# Designing a minibinder against a bAvd-like protein

The target is the bAvd-like domain-containing protein from Cloacibacillus porcorum.

Target sequence: MVGKKSELTIITKAKELTDYIFVATESSPKKYRYTFTARLQNKSLEVVETLYAANDVYIGGGESSKRYERRLDLQHKALTDLKVIDYLSFVASERGCLLKRQYEHLSELISDCSNLLGAWINSDKKRFASRT

Starting binder sequence: MSFEEIVERVFRLLGGDLDNEIFLPWLVFRLKRDFPDVDLKDPEDRRRAARYLSSDFLAIFAALVGGIDPEEEADLTELIDAYLRIIAEQ

Backbone model:
């Protein structure tokens, strides 16, 4: 039984990250609304959307090479977006948009997401390699 | 392009102040997080960390503002390595 469990966990964790970003930016100074706040919120929602899209790409069965590449592209896009969220939230904390302890918690959630996503990518790689 | 030019371009495109108060603390934070056991006095270990941090930062930069020249990546790696060497001598 391969597939859905680790995908569900990574999506759950990405939603936890998104939820916390909305909470943490709620009290941010107004001058950061259209820079740090909007970008963090939008990027975190895009991660969830991208993970759902990756989960919808079936990589079993025949002629799965292009679908595997597509799914992998989406997974790597989500990883890149997590790096962007990490960077922007760090800069936000240095500028007073977020508290340092808020960034520290965000950093932990981002790390959890990255680790789960990396595990999902590795699982897919093993699955695909064993079929070819 | 020099390191200062790369940093200045990122600052302009992000609409922010990417100076020593931001970029250097970011480097130190990421070093501690991603390379907690790094030996900064070992040139190979230090350069390994510098390549990783340079590559990661440029991926962030490319995602935010577009691509960057491979020569600029090498320049950033050398600059980060030089800065980490200074930290090691503290």
């Amino acid at each position: 039984m391969v597939g859905k469990k680790s995908e569900l966990t990574i999506i759950t964790k990405a939603k936890e990250l998104t939820d916390y970003i909305f909470v943490a930016t709620e009290s941010s100074p107004k001058k950061y609304r259209y820079t740090f706040t909007a970008r963090l919120q939008n990027k975190s929602l895009e991660v969830v959307e991208t993970l759902y899209a990756a989960n919808d790409v079936y990589i079993g069965g025949g002629e799965s090479s292009k679908r595997y590449e597509r799914r992998l592209d989406l997974q790597h896009k989500a990883l890149t977006d997590l790096k962007v969220i990490d960077y922007l939230s760090f800069v936000a904390s240095e500028r007073g948009c977020l508290l340092k302890r808020q960034y520290e918690h965000l950093s932990e959630l981002i790390s959890d997401c990255s680790n789960l996503l990396g595990a999902w990518i590795n699982s897919d790689k093993k699955r695909f390699a064993s079929r070819t | 392009m020099s390191f200062e030019e790369i940093v200045e371009r990122v600052f302009r495109l992000l609409g922010g102040d990417l100076d020593n108060e931001i970029f250097l603390p970011w480097l130190v934070f990421r070093l501690k997080r991603d390379f907690p056991d790094v030996d900064l006095k070992d040139p190979e270990d230090r350069r390994r960390a510098a390549r990783y941090l340079s590559s990661d930062f440029l991926a962030i930069f490319a995602a935010l503002v577009g691509g960057i020249d491979p020569e600029e990546e090498a320049d950033l790696t050398e600059l980060i390595d030089a800065y980490l060497r200074i930290i090691a001598e503290q």

Every structure and binding outcome here is a computed prediction, and none has been measured.

## Phe29Leu/Ala63Gly

What happens when two binder side chains shrink, as in Phe29Leu/Ala63Gly? The design is predicted to bind much more weakly. Phe29, on the binder's second helix, lies against the target's Phe90 and Tyr103, while Ala63, on the third, grazes target Thr80 and Val84. The variant cannot be placed reliably, perhaps because leucine lacks an aromatic face and glycine loosens helices.

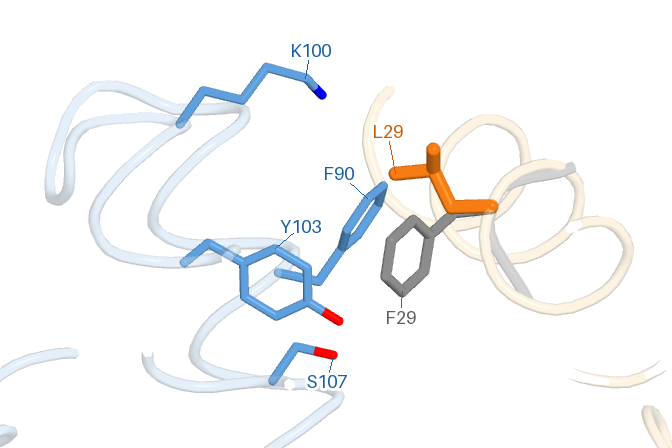
Phe29Leu laid onto the parent's pose near target Phe90 and Tyr103, with the old side chain gray, the new one orange and target residues blue. Each close-up shows one of several predicted models, with close polar atoms joined by dashes; a bond that most other predictions lack is treated as absent in the text.

## Asp56Thr/Ile60Gly/Leu64Met

How does the third helix respond to Asp56Thr/Ile60Gly/Leu64Met? The modelled interaction gets far weaker. In the parent sequence, Asp56 forms a salt bridge with target Lys83, Ile60 rests on target Lys83, Val84 and Tyr87, and Leu64 also meets Val84. Removing both a charge and a hydrophobic side chain may explain why no dependable pose remains.

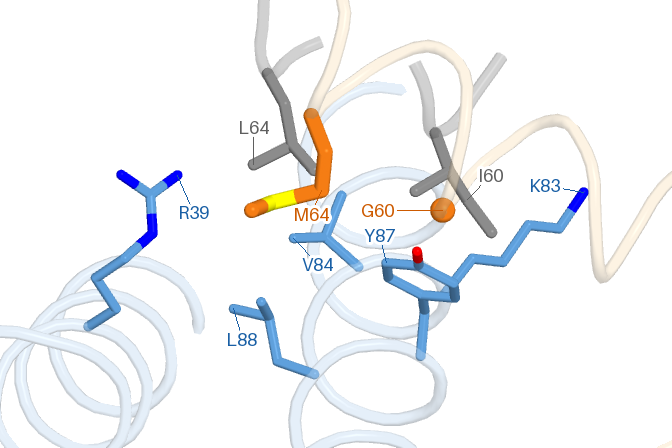
Leu64Met and Ile60Gly beside target Lys83, Val84 and Tyr87.

## Pro25Ile/Arg30Lys

And Pro25Ile/Arg30Lys, on the second helix? This pair is predicted to impair binding. Binder Pro25 only brushes the target's Phe90, as Arg30 does the target's Asp86. The variant's placement is uncertain, and such faint contacts do not explain the loss.

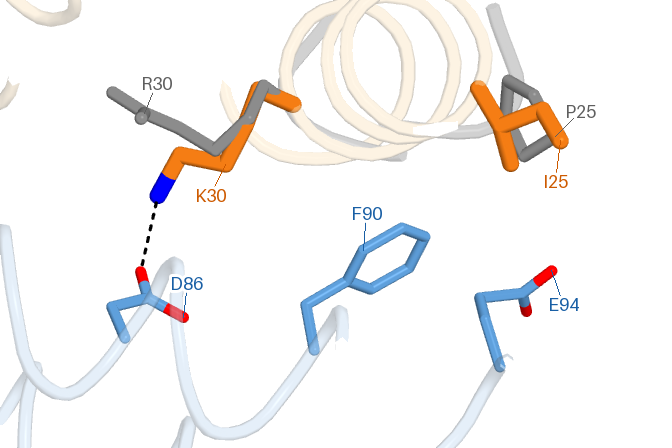
Pro25Ile and Arg30Lys with target Asp86, Phe90 and Glu94.

## Pro25Leu/Phe29His

What would you expect from Pro25Leu/Phe29His? It is predicted to improve binding and becomes the parent sequence. Leu25 now settles against target Phe90. His29 keeps the ring contacts with target Phe90 and Tyr103 and adds a hydrogen bond to the tyrosine, while binder Trp26 gains contact with target Asp86. Either the added hydrophobic surface or the polar ring could be responsible.

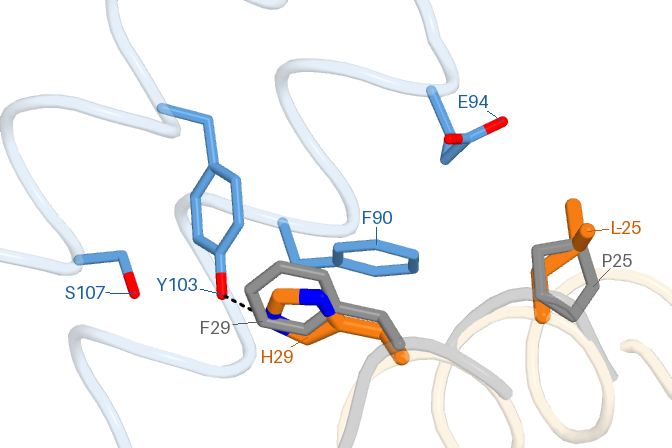
Phe29His and Pro25Leu near target Phe90, Tyr103 and Ser107.

## Trp26Tyr/Ile60Arg

Which way does Trp26Tyr/Ile60Arg move the prediction? By the model, the design is far less likely to bind. Trp26 covers the target's Asp86, Tyr87 and Phe90, and Ile60 its Lys83, Val84 and Tyr87. No clear binding mode survives. Arginine would bring positive charge onto a largely hydrophobic patch beside a lysine, a plausible mismatch.

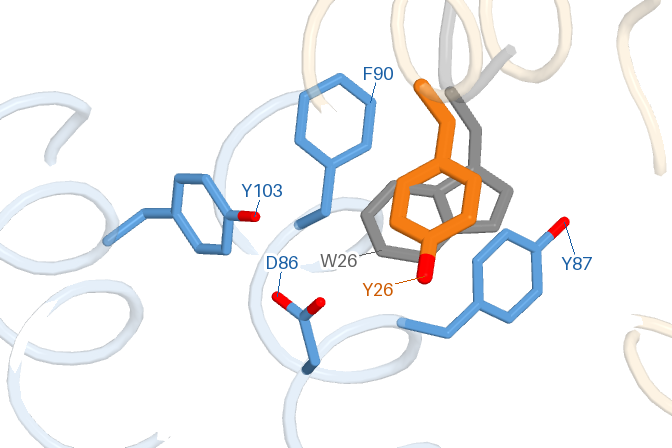
Trp26Tyr among target Asp86, Tyr87 and Phe90.

## Leu25Val/Arg33Tyr/Leu64Ala

What about Leu25Val/Arg33Tyr/Leu64Ala, spread over both helices? The trio is predicted to diminish binding sharply, leaving the pose unresolved. Arg33 pairs with target Asp86 and hydrogen-bonds to target Ser107, and tyrosine cannot supply its charge. The shorter residues at 25 and 64 would also offer less surface to the target's Phe90, Val84 and Tyr87.

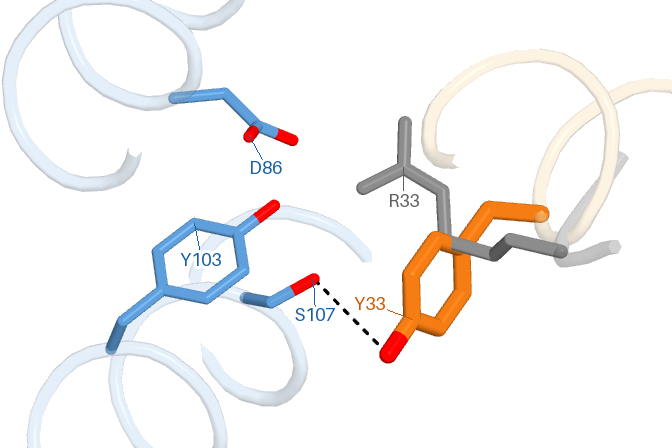
Arg33Tyr with target Asp86, Tyr103 and Ser107.

## Trp26Arg/Ile60Ala/Ala63Met

How does Trp26Arg/Ile60Ala/Ala63Met fare? Predicted binding is much weaker, and the binder finds no settled position. In the parent sequence, Trp26 and Ile60 both lean on target Tyr87, whereas Ala63 hardly reaches the target. Methionine at that margin probably cannot make up for losing a ring and most of an isoleucine.

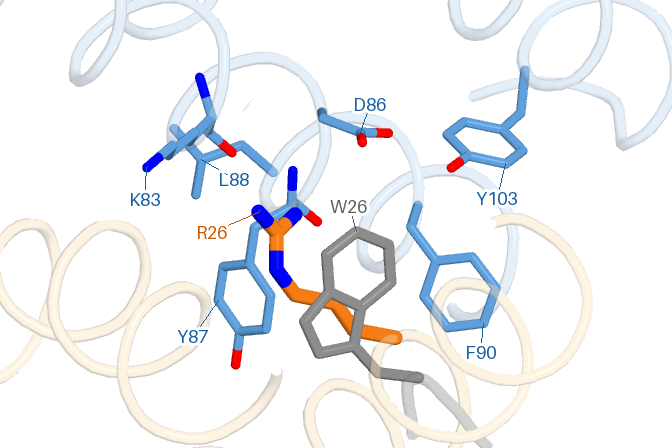
Trp26Arg laid onto the parent's pose near target Asp86, Tyr87 and Phe90.

## Asp17Lys/Trp26Phe

What does Asp17Lys/Trp26Phe do, reversing a loop charge and shrinking a ring? The design is predicted to bind more tightly, and both substitutions are carried forward. Phe26 retains the contacts with target Asp86, Tyr87 and Phe90. Nearby, binder Leu18 reaches target Tyr87, Ile22 reaches target Phe90, and His29 hydrogen-bonds to target Ser107. The smaller ring may let these neighbours sit closer, although Lys17 could contribute despite making no lasting contact.

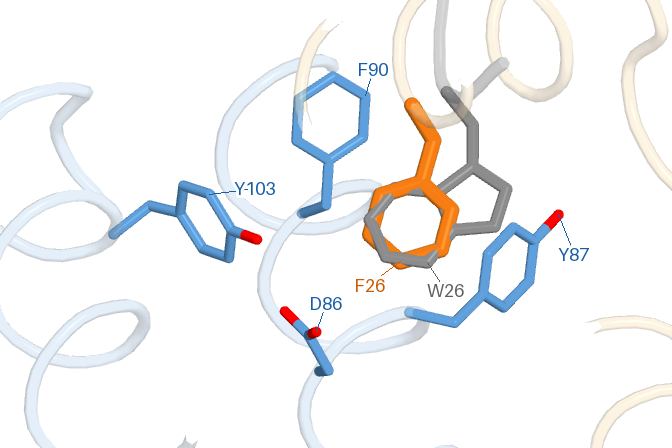
Trp26Phe beside target Asp86, Tyr87 and Phe90.

## Asp19Leu/His29Asn

Where does Asp19Leu/His29Asn lead? The modelled interaction weakens greatly. In the binder's loop, Asp19 has a salt bridge to target Arg95, which leucine merely skims. Asn29 still meets target Phe90 and hydrogen-bonds to Tyr103, but loses the packing against that tyrosine and the bond to target Ser107. Binder Arg30 also loses its salt bridge to target Asp86.

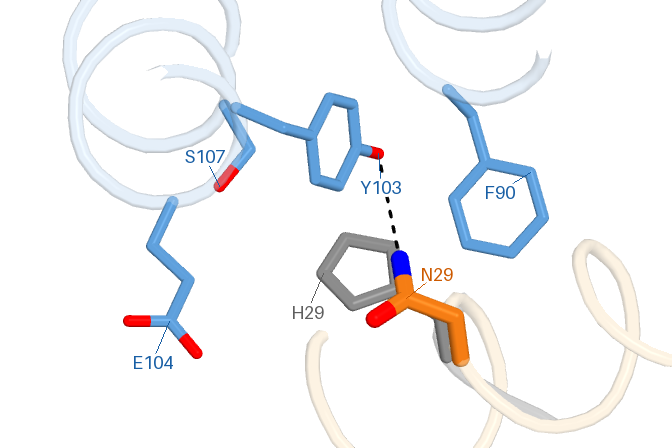
His29Asn with target Phe90, Tyr103 and Ser107.

## Asp19Thr/His29Gly

What of Asp19Thr/His29Gly, at the same positions? This design is far less likely to bind, by the model, and has no trustworthy pose. Threonine cannot pair charges with target Arg95, and glycine has no side chain to offer target Phe90, Tyr103 or Ser107. Either loss could matter.

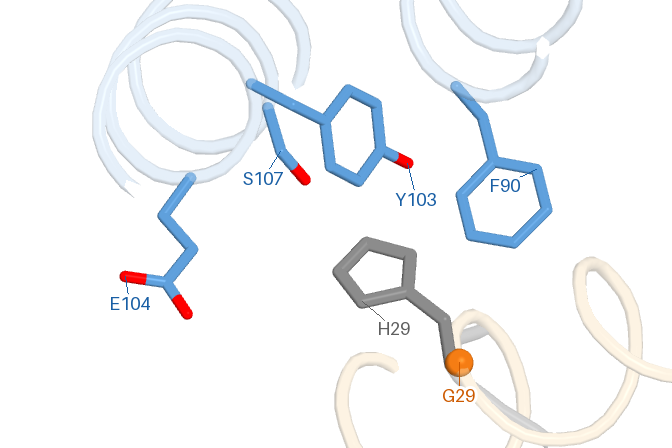
His29Gly near target Phe90, Tyr103 and Ser107.

## Leu18Tyr/Phe26Tyr

How are two tyrosines received in Leu18Tyr/Phe26Tyr? They are predicted to diminish binding. Where Leu18 rests on target Tyr87, Tyr18 only grazes it and target Arg39. Tyr26 keeps its packing and gains a hydrogen bond to target Asp86, yet binder Arg30 loses its bridge to that aspartate, and His29 its bond to target Ser107. A new hydrogen bond may come at the expense of existing interactions.

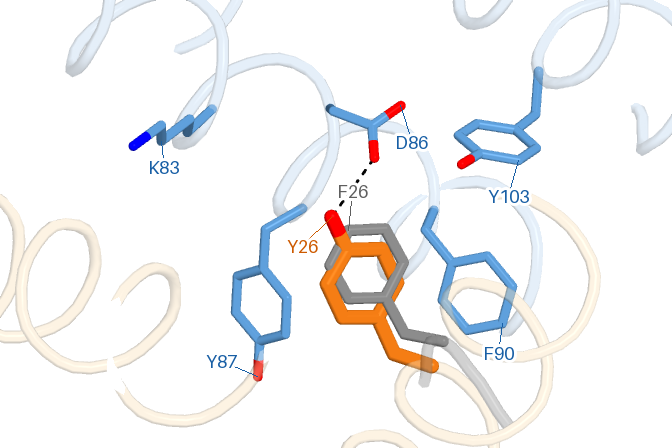
Phe26Tyr among target Asp86, Tyr87 and Phe90.

## Leu25Arg/Ala49Val/Asp56Glu

What follows from Leu25Arg/Ala49Val/Asp56Glu? The combination is predicted to boost binding and is the new parent sequence. Arg25 still lies against target Phe90 and adds a salt bridge to target Glu94, as suits a long side chain with a charged tip. Glu56 preserves the bridge to target Lys83, and Val49 makes no consistent contact. The extra charge pair is a likely contributor, though it is not tested alone.

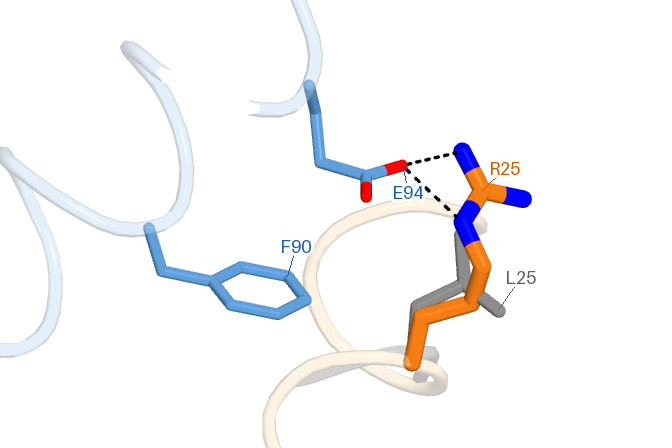
Leu25Arg with target Phe90 and Glu94.

## Glu21Arg/Arg25Leu

What if Glu21Arg/Arg25Leu moves the arginine one helical turn earlier? The design is predicted to bind more weakly. Leu25 keeps the contact with target Phe90 but cannot bridge to Glu94, and Arg21, like the glutamate before it, finds no regular partner on the target. The placement of the positive charge appears to matter.

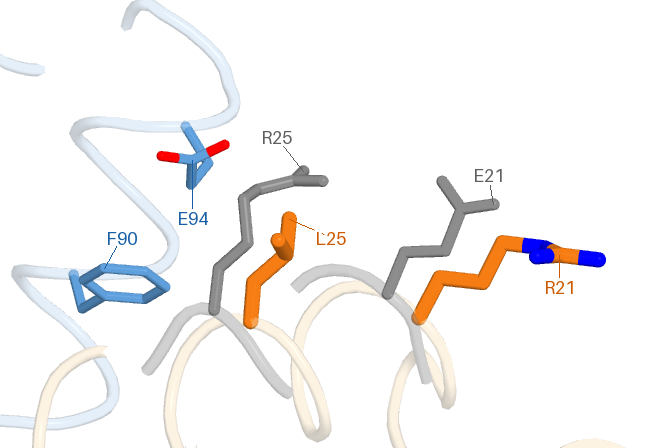
Arg25Leu and Glu21Arg shown with target Phe90 and Glu94.

## Arg25Leu/Ile60Val

And with a different companion, in Arg25Leu/Ile60Val? The modelled interaction gets much weaker. The bridge to target Glu94 disappears again, while Val60 touches target Lys83 and Tyr87 just as isoleucine does. The steeper fall than with Glu21Arg/Arg25Leu suggests that valine, one carbon smaller, fills this site less well, though its unchanged partners do not show it.

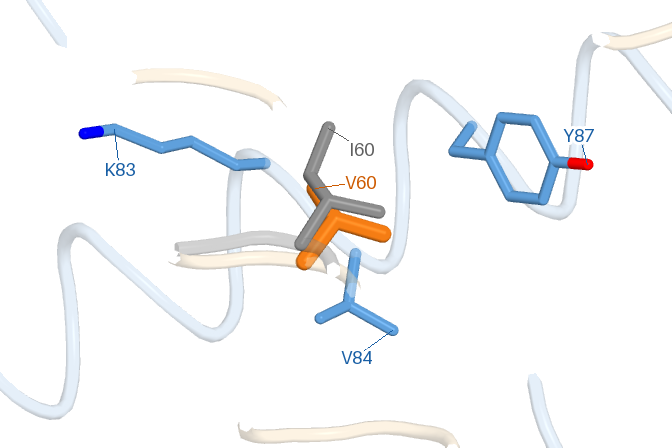
Ile60Val beside target Lys83, Val84 and Tyr87.

## Arg25Leu/Lys41Arg/Ile60Val

How does Arg25Leu/Lys41Arg/Ile60Val, with an added loop substitution, compare with the parent sequence? It is predicted to impair binding severely. Neither lysine nor arginine at 41 steadily engages the target, and Val60 keeps isoleucine's partners. Along with the bridge to target Glu94, the binder loses Arg30's bridge to target Asp86 and Arg33's contact with target Ser111.

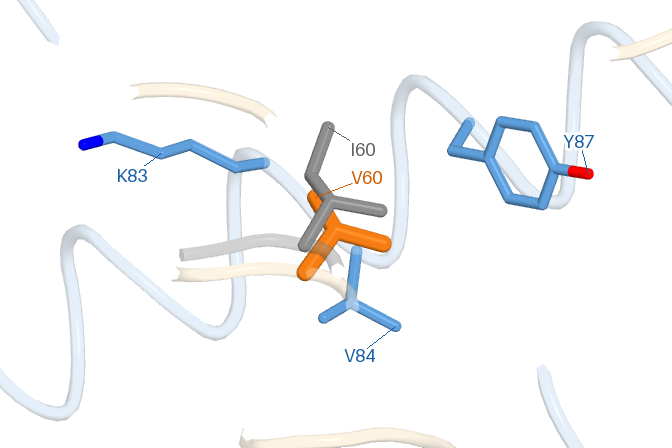
Ile60Val with target Lys83, Val84 and Tyr87.

## Arg33Ala/Ala59Leu/Ile60Val

What is your guess for Arg33Ala/Ala59Leu/Ile60Val? Binding becomes far less likely, by the model, and no convincing complex emerges. Alanine cannot reproduce Arg33's links to target Asp86, Ser107 and Ser111. That seems costly, but trimming Ile60, or enlarging Ala59 where it skims target Thr80 and Lys83, may share the blame.

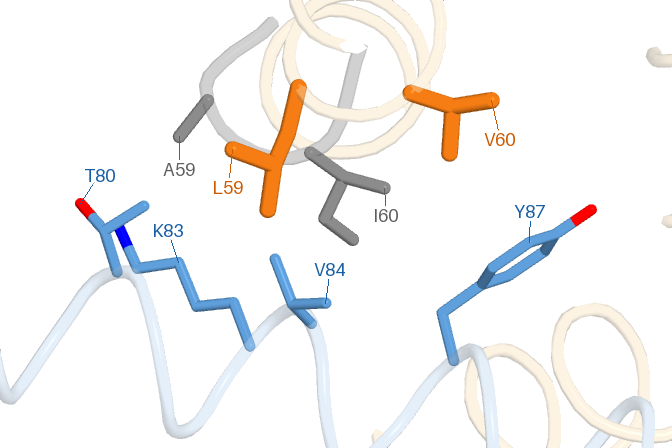
Ile60Val and Ala59Leu laid onto the parent's pose near target Thr80, Lys83 and Tyr87.

## Ile22Trp/Phe26Trp/Ala59Lys

What does extra bulk bring in Ile22Trp/Phe26Trp/Ala59Lys? The modelled interaction gets weaker. Trp22 keeps the target's Val91, Glu94 and Arg95 but loses Phe90, Trp26 loses target Asp86, and Lys59 presses a like charge against target Lys83. Binder His29, Arg30 and Arg33 shed interactions too, as though larger side chains nudge the helix out of place.

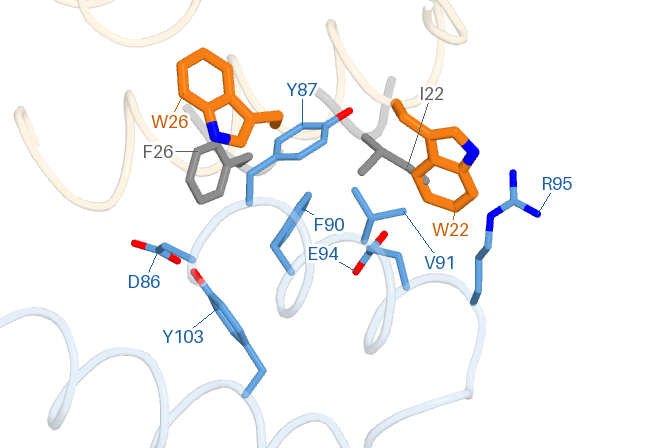
Ile22Trp and Phe26Trp among target Tyr87, Phe90, Val91 and Arg95.

## Ile22Leu/Phe26Lys

How does Ile22Leu/Phe26Lys turn out? It is predicted to bind far more weakly, with no well-defined pose. Binder Ile22 and Phe26 together cover the target helix from Asp86 to Arg95. Lysine is probably a poor stand-in for a ring against target Tyr87 and Phe90, and leucine's different branching may add to the cost.

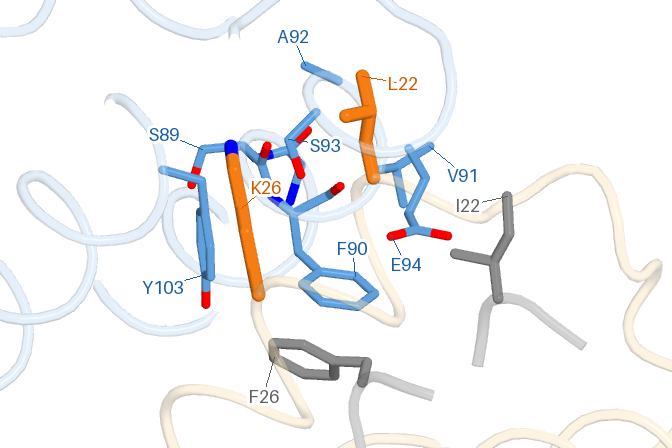
Phe26Lys and Ile22Leu laid onto the parent's pose near target Phe90, Val91 and Glu94.

## What the predictions favor

The best design overall combines Asp17Lys/Pro25Arg/Trp26Phe/Phe29His/Ala49Val/Asp56Glu. It is predicted to bind far more tightly than the start, and its interface is modelled with confidence.

Final binder sequence: MSFEEIVERVFRLLGGKLDNEIFLRFLVHRLKRDFPDVDLKDPEDRRRVARYLSSEFLAIFAALVGGIDPEEEADLTELIDAYLRIIAEQ

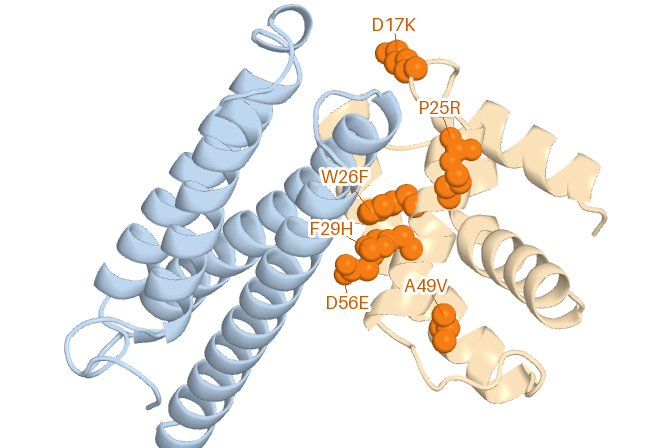
The whole final complex, with the target pale blue, the binder pale orange and side chains that differ from the start as orange spheres.

The predictions favor a binder that covers the target's Tyr87 and Phe90 with well-fitted hydrophobic side chains. That means phenylalanine at binder position 26, isoleucines at 22 and 60, and leucines at 18 and 64. Position 29 appears to need a ring, and histidine also supplies hydrogen bonds to target Tyr103 and Ser107.

Around this core, they favor complementary charges: arginine at binder position 25 for target Glu94, arginines at 30 and 33 for target Asp86, and an acidic residue at 56 for target Lys83.

Because substitutions come in groups, each preference is an inference. With that caution, the predictions argue against a charge or hydroxyl at binder position 26, a smaller or charged residue at 60, tryptophan at 22, positive charge beside target Lys83, and giving up the binder's ring at 29 or its arginines at 25 and 33.